# Antibody edits against a BclA C-terminal domain-containing protein

The target is a BclA C-terminal domain-containing protein from Bacillota.

Target sequence: MGTGIADPTGNITLSDPARIALEPGIYAISYQVSALLAASGFMQVSPYYNGSPHLEYGIYFMTGSGRTSAAGSVSFLIEVPARTVFTLTFNSPVRATEGTLTMVIFKLR

Starting antibody Fv, numbered sequentially along each chain: VH: QVQLVESGGGVVRPGRSLRLSCAASGFTFRRYGMNWVRQAPGKGLEWVAYIFIVGSFLYYRDSVKGRFTISRDDSKNTLYLQMNSLRTEDTAVYYCARQGTDYRPGGAGEQYVDVWGLGTTVTVSS VL: DIVMTQSPLSLSVTPGEPASISCRSSQSPLESDGYSYRDWYLQKPGHSPQLLIYLDSKRASGVPDRFSGSGSGTEYTLKISRVEAEDVGVYYCMQQHGVRLTFGQGTKLEIK

In silico complex, binder last:
Amino acid sequence: MGTGIADPTGNITLSDPARIALEPGIYAISYQVSALLAASGFMQVSPYYNGSPHLEYGIYFMTGSGRTSAAGSVSFLIEVPARTVFTLTFNSPVRATEGTLTMVIFKLR
Amino acid sequence: QVQLVESGGGVVRPGRSLRLSCAASGFTFRRYGMNWVRQAPGKGLEWVAYIFIVGSFLYYRDSVKGRFTISRDDSKNTLYLQMNSLRTEDTAVYYCARQGTDYRPGGAGEQYVDVWGLGTTVTVSS
Amino acid sequence: DIVMTQSPLSLSVTPGEPASISCRSSQSPLESDGYSYRDWYLQKPGHSPQLLIYLDSKRASGVPDRFSGSGSGTEYTLKISRVEAEDVGVYYCMQQHGVRLTFGQGTKLEIK
């Protein structure tokens, strides 16, 4: 009988790095992000775990002009072969404010 | 070795079209945004267009918008620039250029052009 | 639009002596008070541009430590502590605004 990682639900600011330790196993992860971008550009949010970025599970949002809201969500499964720290990184060529992150993690095995 | 090689330049009359290609090797092409930058004879560098790793995120300088189309084929490691309705002002050496991005935790907005291709010459004259 | 102004536009330097190129931006790359980064490129005669300095002050791989970048706000400087013959070419500063890249007009460096 294993204890699954409980899903915390809630909003955190993008200025607060989400760092979650995961023991070996298989996880279902869902996260959503919103931010206000200062100008035309993009928002890229990328998971980093198992020693590398995982761009296939990223959120990508293009902004047109002026100050514009950007938002997205994604759900996926990952395998963790050895203990890792799961983080989300935020990349944009323009300044972002009003960041919000909501994430749910379920350990499946 | 990281390398970018452009091709498809030539001499054409105003109003015609050309398609430039940029073959990438030595790196994981699909993880990088890409630029086209041009240099008119005796002039400085001028940004033309950018394409993100998501190929529908496209940006152009105003003077080429509606005439030029940037695209990428990640399966062939190739960047393209379709140039339609060419004008004499488009005469230049065209470079493709790789946009570096820091994916590590805490990276934000740290982007820089780190690799340039060899250039291909486009001449538009009557 | 951002205008990048380089000074001087042309520079003739005796080998072994220092050189300095300045780059002034007409405005910050972001309307908010975010970080502003300058990159520097060298285009040697007959060649494509190559990165020298990125993110204001970081040297690209293989760039000698006689090259340095510094500055803040709208004013940045590239310094070469001792010019060598291989340093001949045109130097460009660049500033990114959103996804757009804006280059200075270039500074031609010649020996003697």

All structures and binding outcomes here are computed predictions, not measurements.

## Heavy-chain Arg31→Trp

Is heavy-chain Arg31→Trp good or bad for predicted binding? Neither. In CDR-H1, arginine rests against target Leu55, and the broader tryptophan also reaches target Glu56 and Tyr60. The extra contact brings no evident benefit, so the starting design remains the parent, the best design so far.

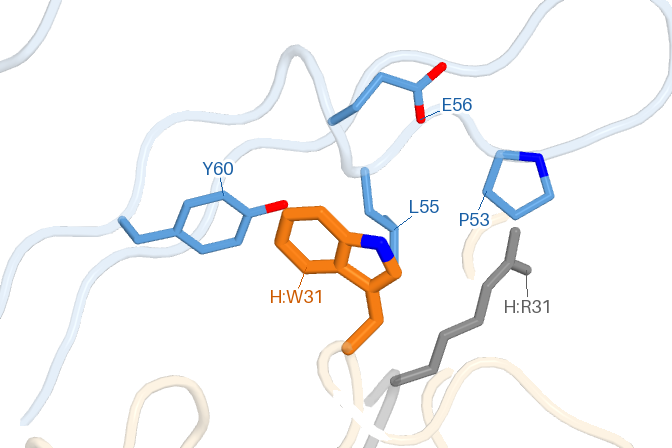
Heavy-chain Arg31→Trp, with the old side chain gray, the new one orange, and target Pro53, Leu55, Glu56 and Tyr60 blue. Each close-up shows one of several predicted models, with close polar atoms joined by dashes; the description keeps to bonds found in a majority of the models.

## Heavy-chain Ala108→Gln and light-chain Gly34→Tyr/Tyr35→Lys

Is predicted binding lost with heavy-chain Ala108→Gln and light-chain Gly34→Tyr/Tyr35→Lys? No, it is gained, and this candidate becomes the parent.

In CDR-L1, Gly34 only grazes target Arg95, and Tyr35 has no steady partner. The new Tyr34 lies against target Ala39 and Val94, while Lys35 meets target Pro93 and Val94 and hydrogen-bonds to the backbones of target Ser92 and Pro93. Position 108 in CDR-H3 makes little contact either way. The light-chain pair seems the likelier source of the gain, but no edit is tested alone.

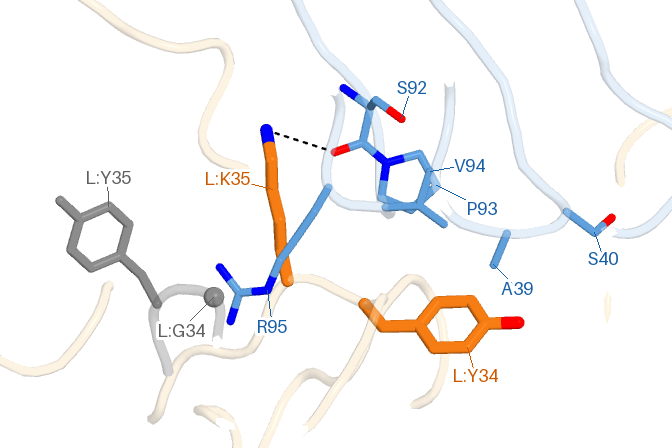
Light-chain Gly34→Tyr/Tyr35→Lys near target Ala39, Ser92, Pro93 and Val94, with the old binder overlaid on the new pose.

## Heavy-chain Phe57→Met

Does heavy-chain Phe57→Met bring a predicted gain, loss or no change? No change, and the parent stays. This CDR-H2 phenylalanine touches target Gly41, Phe42 and Met62. Methionine keeps the Phe42 and Met62 contacts, suggesting that a flexible hydrophobic side chain can stand in for the ring.

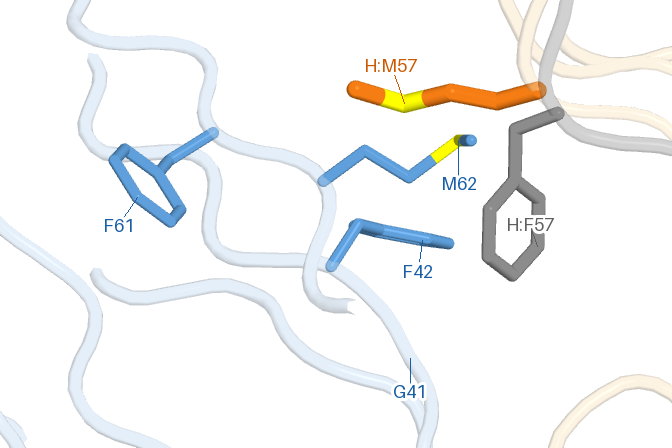
Heavy-chain Phe57→Met beside target Gly41, Phe42, Phe61 and Met62.

## Light-chain Tyr34→Phe

How does light-chain Tyr34→Phe stack up against the parent on modelled binding? Roughly level. Both rings sit against target Ala39 and Val94, so the hydroxyl appears dispensable. The parent keeps tyrosine.

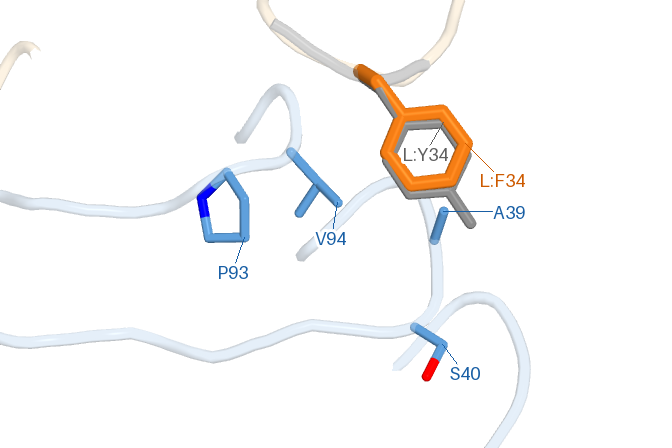
Light-chain Tyr34→Phe beside target Ala39 and Val94.

## Heavy-chain Pro105→Gly and light-chain Asp33→Asn/Gly98→Gln

Are heavy-chain Pro105→Gly and light-chain Asp33→Asn/Gly98→Gln together good or bad for predicted binding? Bad, and none is kept.

In CDR-H3, glycine gives up proline's contacts with target Tyr48 and Thr87. Heavy-chain Tyr103 loses its hydrogen bond to target Gln44, although heavy-chain Gly107 gains backbone bonds. Light-chain Asn33 preserves aspartate's contacts with target Ala38 and Arg95, while Gln98 in CDR-L3 finds no steady partner. Removing the rigid proline may be the cost, though the edits are not separated.

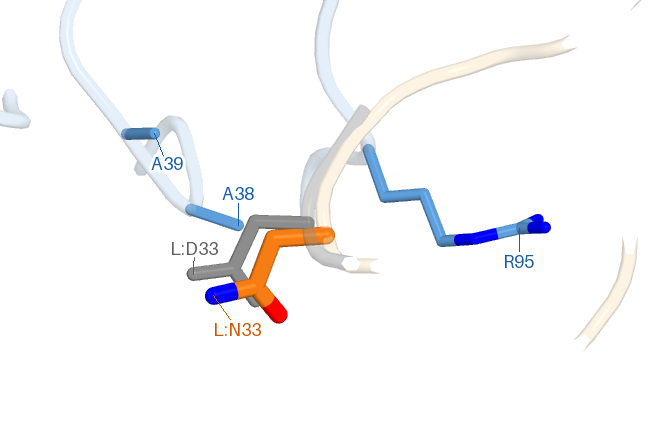
Light-chain Asp33→Asn beside target Ala38, Ala39 and Arg95.

## Heavy-chain Ser56→Met/Phe57→Met/Gly106→Leu

Is binding lost with heavy-chain Ser56→Met/Phe57→Met/Gly106→Leu? Yes, it is predicted to decline, so the parent stands.

Met56 and Leu106 turn glancing contacts with target Met62 and Arg19, respectively, into closer ones, and Met57 keeps the ring's partners. However, heavy-chain Tyr103 loses its backbone hydrogen bond to target Thr89, and heavy-chain Arg104 leaves target Tyr48. Since Phe57→Met alone is neutral, suspicion falls on the other edits or on the combination.

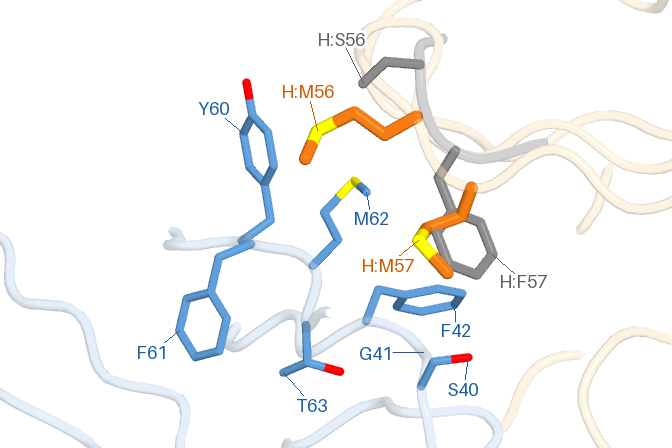
Heavy-chain Ser56→Met/Phe57→Met near target Gly41, Phe42 and Met62.

## Heavy-chain Phe52→Ile

Gain, loss or no change from heavy-chain Phe52→Ile? A predicted loss, so phenylalanine stays. Its ring in CDR-H2 spans target Phe42 and Gln44, whereas isoleucine reaches only Phe42. A shorter, branched side chain probably cannot cover the same surface.

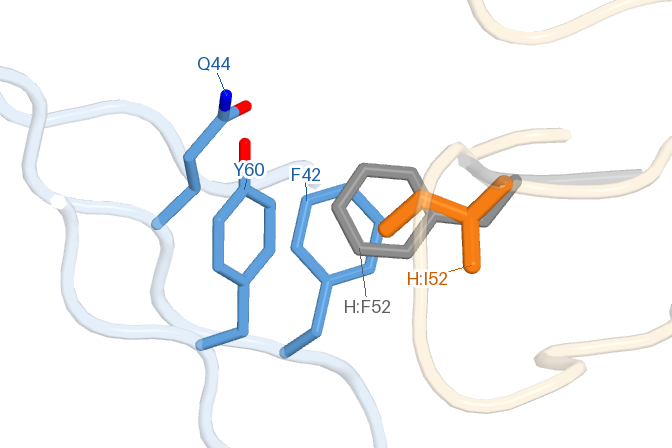
Heavy-chain Phe52→Ile beside target Phe42, Gln44 and Tyr60.

## Heavy-chain Arg104→Lys

Where does heavy-chain Arg104→Lys stand against the parent on predicted binding? Ahead of it, making this the new parent.

Arginine leans on target Tyr48, while lysine instead hydrogen-bonds through its backbone to target Thr89. Along CDR-H3, the backbones of Pro105, Gly106 and Gly107 gain bonds to target Arg19, Leu88 and Thr89, respectively, although heavy-chain Tyr103 loses its own bond to Thr89. The charge is unchanged, so the benefit plausibly comes from how the loop settles along the target's strands.

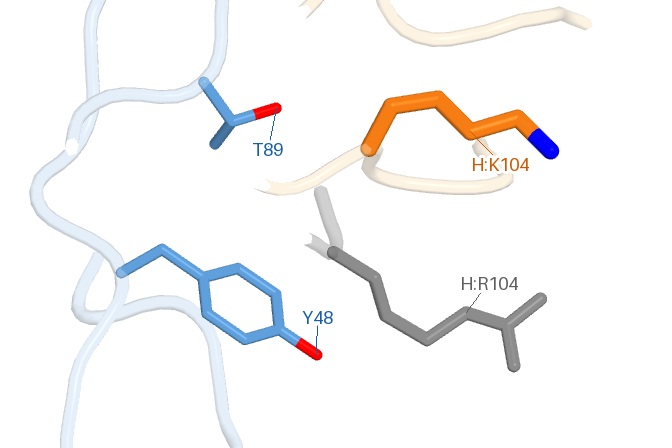
Heavy-chain Arg104→Lys beside target Tyr48 and Thr89.

## Heavy-chain Phe52→Leu

Is heavy-chain Phe52→Leu good or bad for computed binding? Bad, and it is dropped. In this parent, phenylalanine touches target Phe42, Gln44 and Tyr60, and leucine retains only Phe42. As with isoleucine, hydrophobicity alone seems a poor substitute for a broad aromatic face.

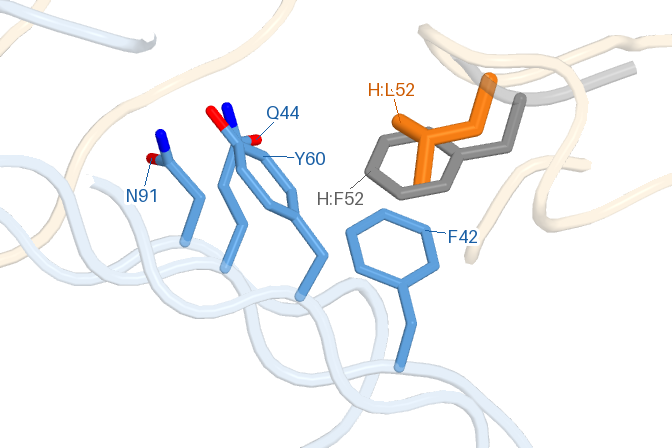
Heavy-chain Phe52→Leu beside target Phe42, Gln44, Tyr60 and Asn91.

## Light-chain Ser32→Gln

Does light-chain Ser32→Gln cost binding? Yes, predicted binding declines, and serine stays. Either residue bonds to target Arg95 through its CDR-L1 backbone. Elsewhere, hydrogen bonds disappear between light-chain Pro29 and target Arg95, and between heavy-chain Gln111 and target Asn91. The penalty may therefore be indirect.

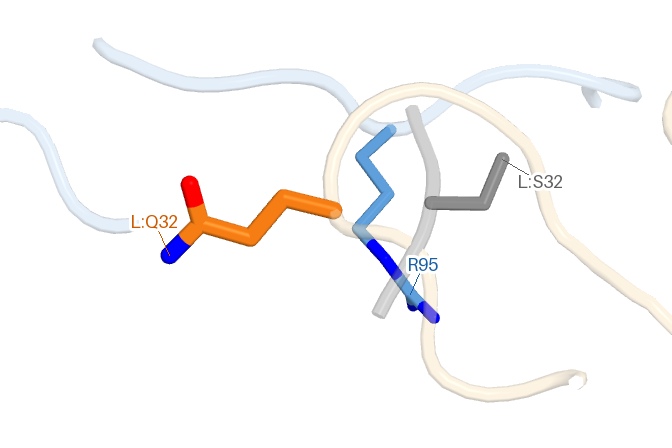
Light-chain Ser32→Gln beside target Arg95.

## Heavy-chain Pro105→Tyr

Is a gain, a loss or no change expected from heavy-chain Pro105→Tyr? A loss, leaving the parent as it is. The backbone bond to target Arg19 survives, but contact with target Tyr48 goes. Heavy-chain Lys104 also loses its bond to target Thr89, while neighbouring Tyr103 gains backbone bonds. Proline's compact ring may both fit Tyr48 and shape the loop.

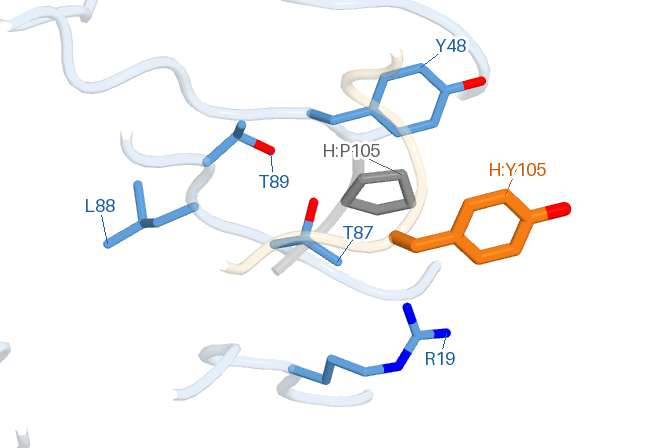
Heavy-chain Pro105→Tyr near target Arg19, Tyr48, Thr87 and Thr89.

## Heavy-chain Tyr103→Asn

How does heavy-chain Tyr103→Asn compare with the parent on predicted binding? Far behind it, and the candidate is set aside.

Tyrosine stretches across target Pro53, Leu55 and Thr89, while the small, polar asparagine keeps only Pro53. Heavy-chain Gly106 and Gly107 also lose backbone bonds to target Leu88 and Thr89, although Gly106 gains one to target Thr87. The ring likely covers a hydrophobic patch and anchors the rest of CDR-H3.

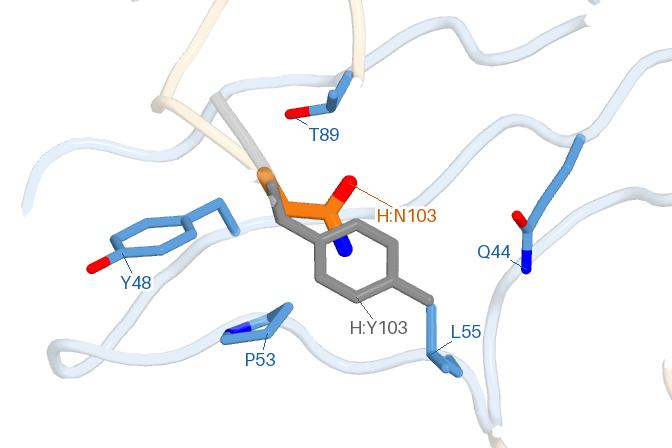
Heavy-chain Tyr103→Asn near target Pro53, Leu55 and Thr89.

## Heavy-chain Phe57→Gly and light-chain Ser32→Asp/Gly98→Leu

Good or bad for modelled binding: heavy-chain Phe57→Gly with light-chain Ser32→Asp/Gly98→Leu? Bad, so none carries forward.

Gly57 loses target Gly41 and Phe42 and only brushes Met62, and heavy-chain Val54 parts from target Tyr60. Light-chain Asp32 keeps the backbone bond to target Arg95, while Leu98 makes firmer contact with target Pro93. Uncovering the hydrophobic patch is a plausible cause, but the light-chain edits may contribute.

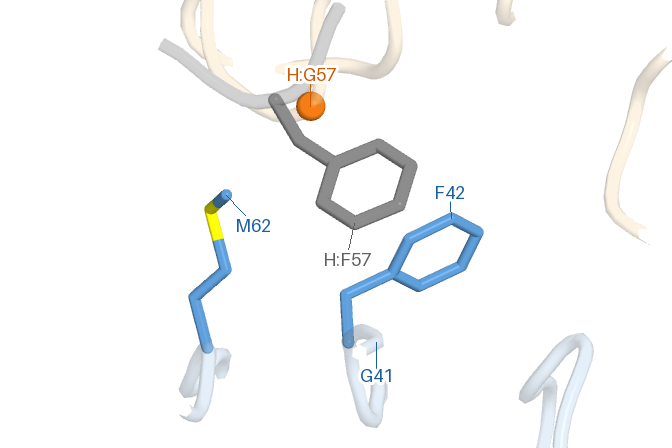
Heavy-chain Phe57→Gly beside target Gly41, Phe42 and Met62.

## Light-chain Ser32→Trp

Is predicted binding lost with light-chain Ser32→Trp? No, it is preserved, though the parent keeps serine. The backbone bond to target Arg95 remains, and the backbone of target Ser92 switches hydrogen-bond partner from light-chain Lys35 to heavy-chain Gln108. Since tryptophan is tolerated, bulk alone seems unlikely to explain glutamine's result.

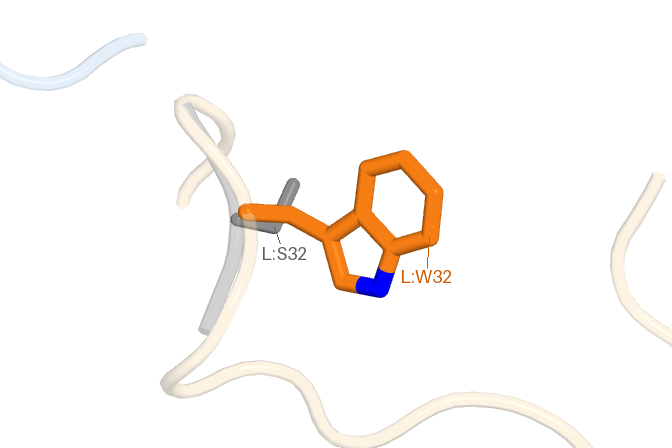
Light-chain Ser32→Trp, with no target residue close enough to be drawn.

## Heavy-chain Gly107→Lys

Gain, loss or no change from heavy-chain Gly107→Lys? No change is predicted, and glycine stays. Both residues bond through their backbones to target Thr89 and Phe90, which may explain why the side chain matters little. Target Ser92 again switches to heavy-chain Gln108.

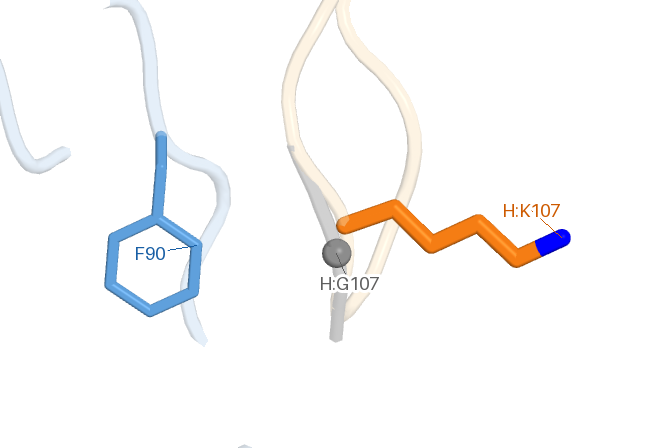
Heavy-chain Gly107→Lys beside target Phe90.

## Heavy-chain Thr101→Val

How does heavy-chain Thr101→Val stack up against the parent on computed binding? Ahead of it, and the edit is kept.

This CDR-H3 threonine hardly reaches target Asn91, whereas valine sits against it. Replacing a hydroxyl with a methyl group may allow closer packing without burying a polar group. The Ser92 switch recurs, but it also appears in neutral candidates, so the Asn91 contact is the likelier explanation.

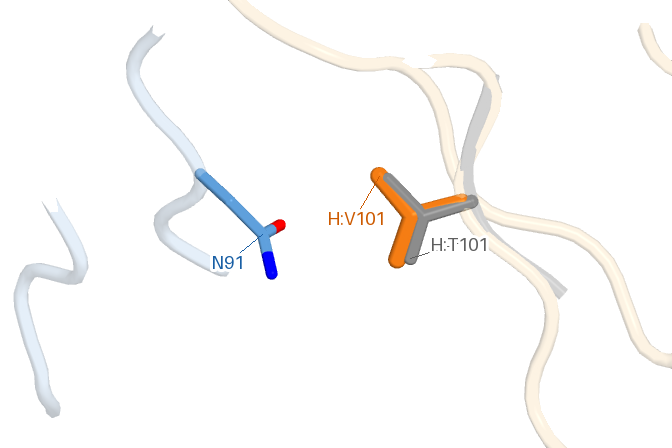
Heavy-chain Thr101→Val beside target Asn91.

## The resulting design and what the target asks of a binder

The best design overall combines heavy-chain Thr101→Val/Arg104→Lys/Ala108→Gln with light-chain Gly34→Tyr/Tyr35→Lys. Its predicted binding is far better than the starting design's, and its interface is modelled with confidence.

Final sequence: VH: QVQLVESGGGVVRPGRSLRLSCAASGFTFRRYGMNWVRQAPGKGLEWVAYIFIVGSFLYYRDSVKGRFTISRDDSKNTLYLQMNSLRTEDTAVYYCARQGVDYKPGGQGEQYVDVWGLGTTVTVSS VL: DIVMTQSPLSLSVTPGEPASISCRSSQSPLESDYKSYRDWYLQKPGHSPQLLIYLDSKRASGVPDRFSGSGSGTEYTLKISRVEAEDVGVYYCMQQHGVRLTFGQGTKLEIK

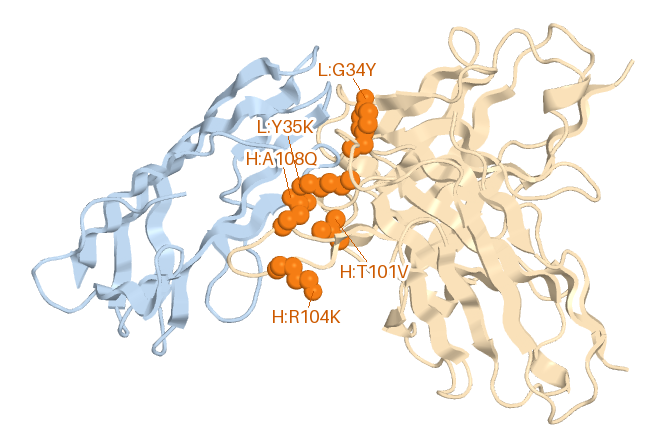
The whole final complex, with the target pale blue, the binder pale orange and side chains that differ from the start as orange spheres.

The predictions favor aromatic rings at heavy-chain 103, over target Pro53, Leu55 and Thr89, and at heavy-chain 52, over target Phe42, Gln44 and Tyr60. Heavy-chain 57 accepts phenylalanine or methionine against target Phe42 and Met62.

In CDR-H3, they favor valine at 101, lysine at 104 and proline at 105, with the loop's backbone hydrogen-bonded along target Leu88 to Phe90. In CDR-L1, they favor an aromatic residue at 34 together with lysine at 35, facing the target loops around Ala39 and Pro93 to Arg95.

They disfavor asparagine at heavy-chain 103 most strongly, along with branched aliphatic residues at heavy-chain 52, tyrosine at heavy-chain 105 and glutamine at light-chain 32. Glycine at heavy-chain 57 or 105 also looks risky, though each appears only alongside other edits.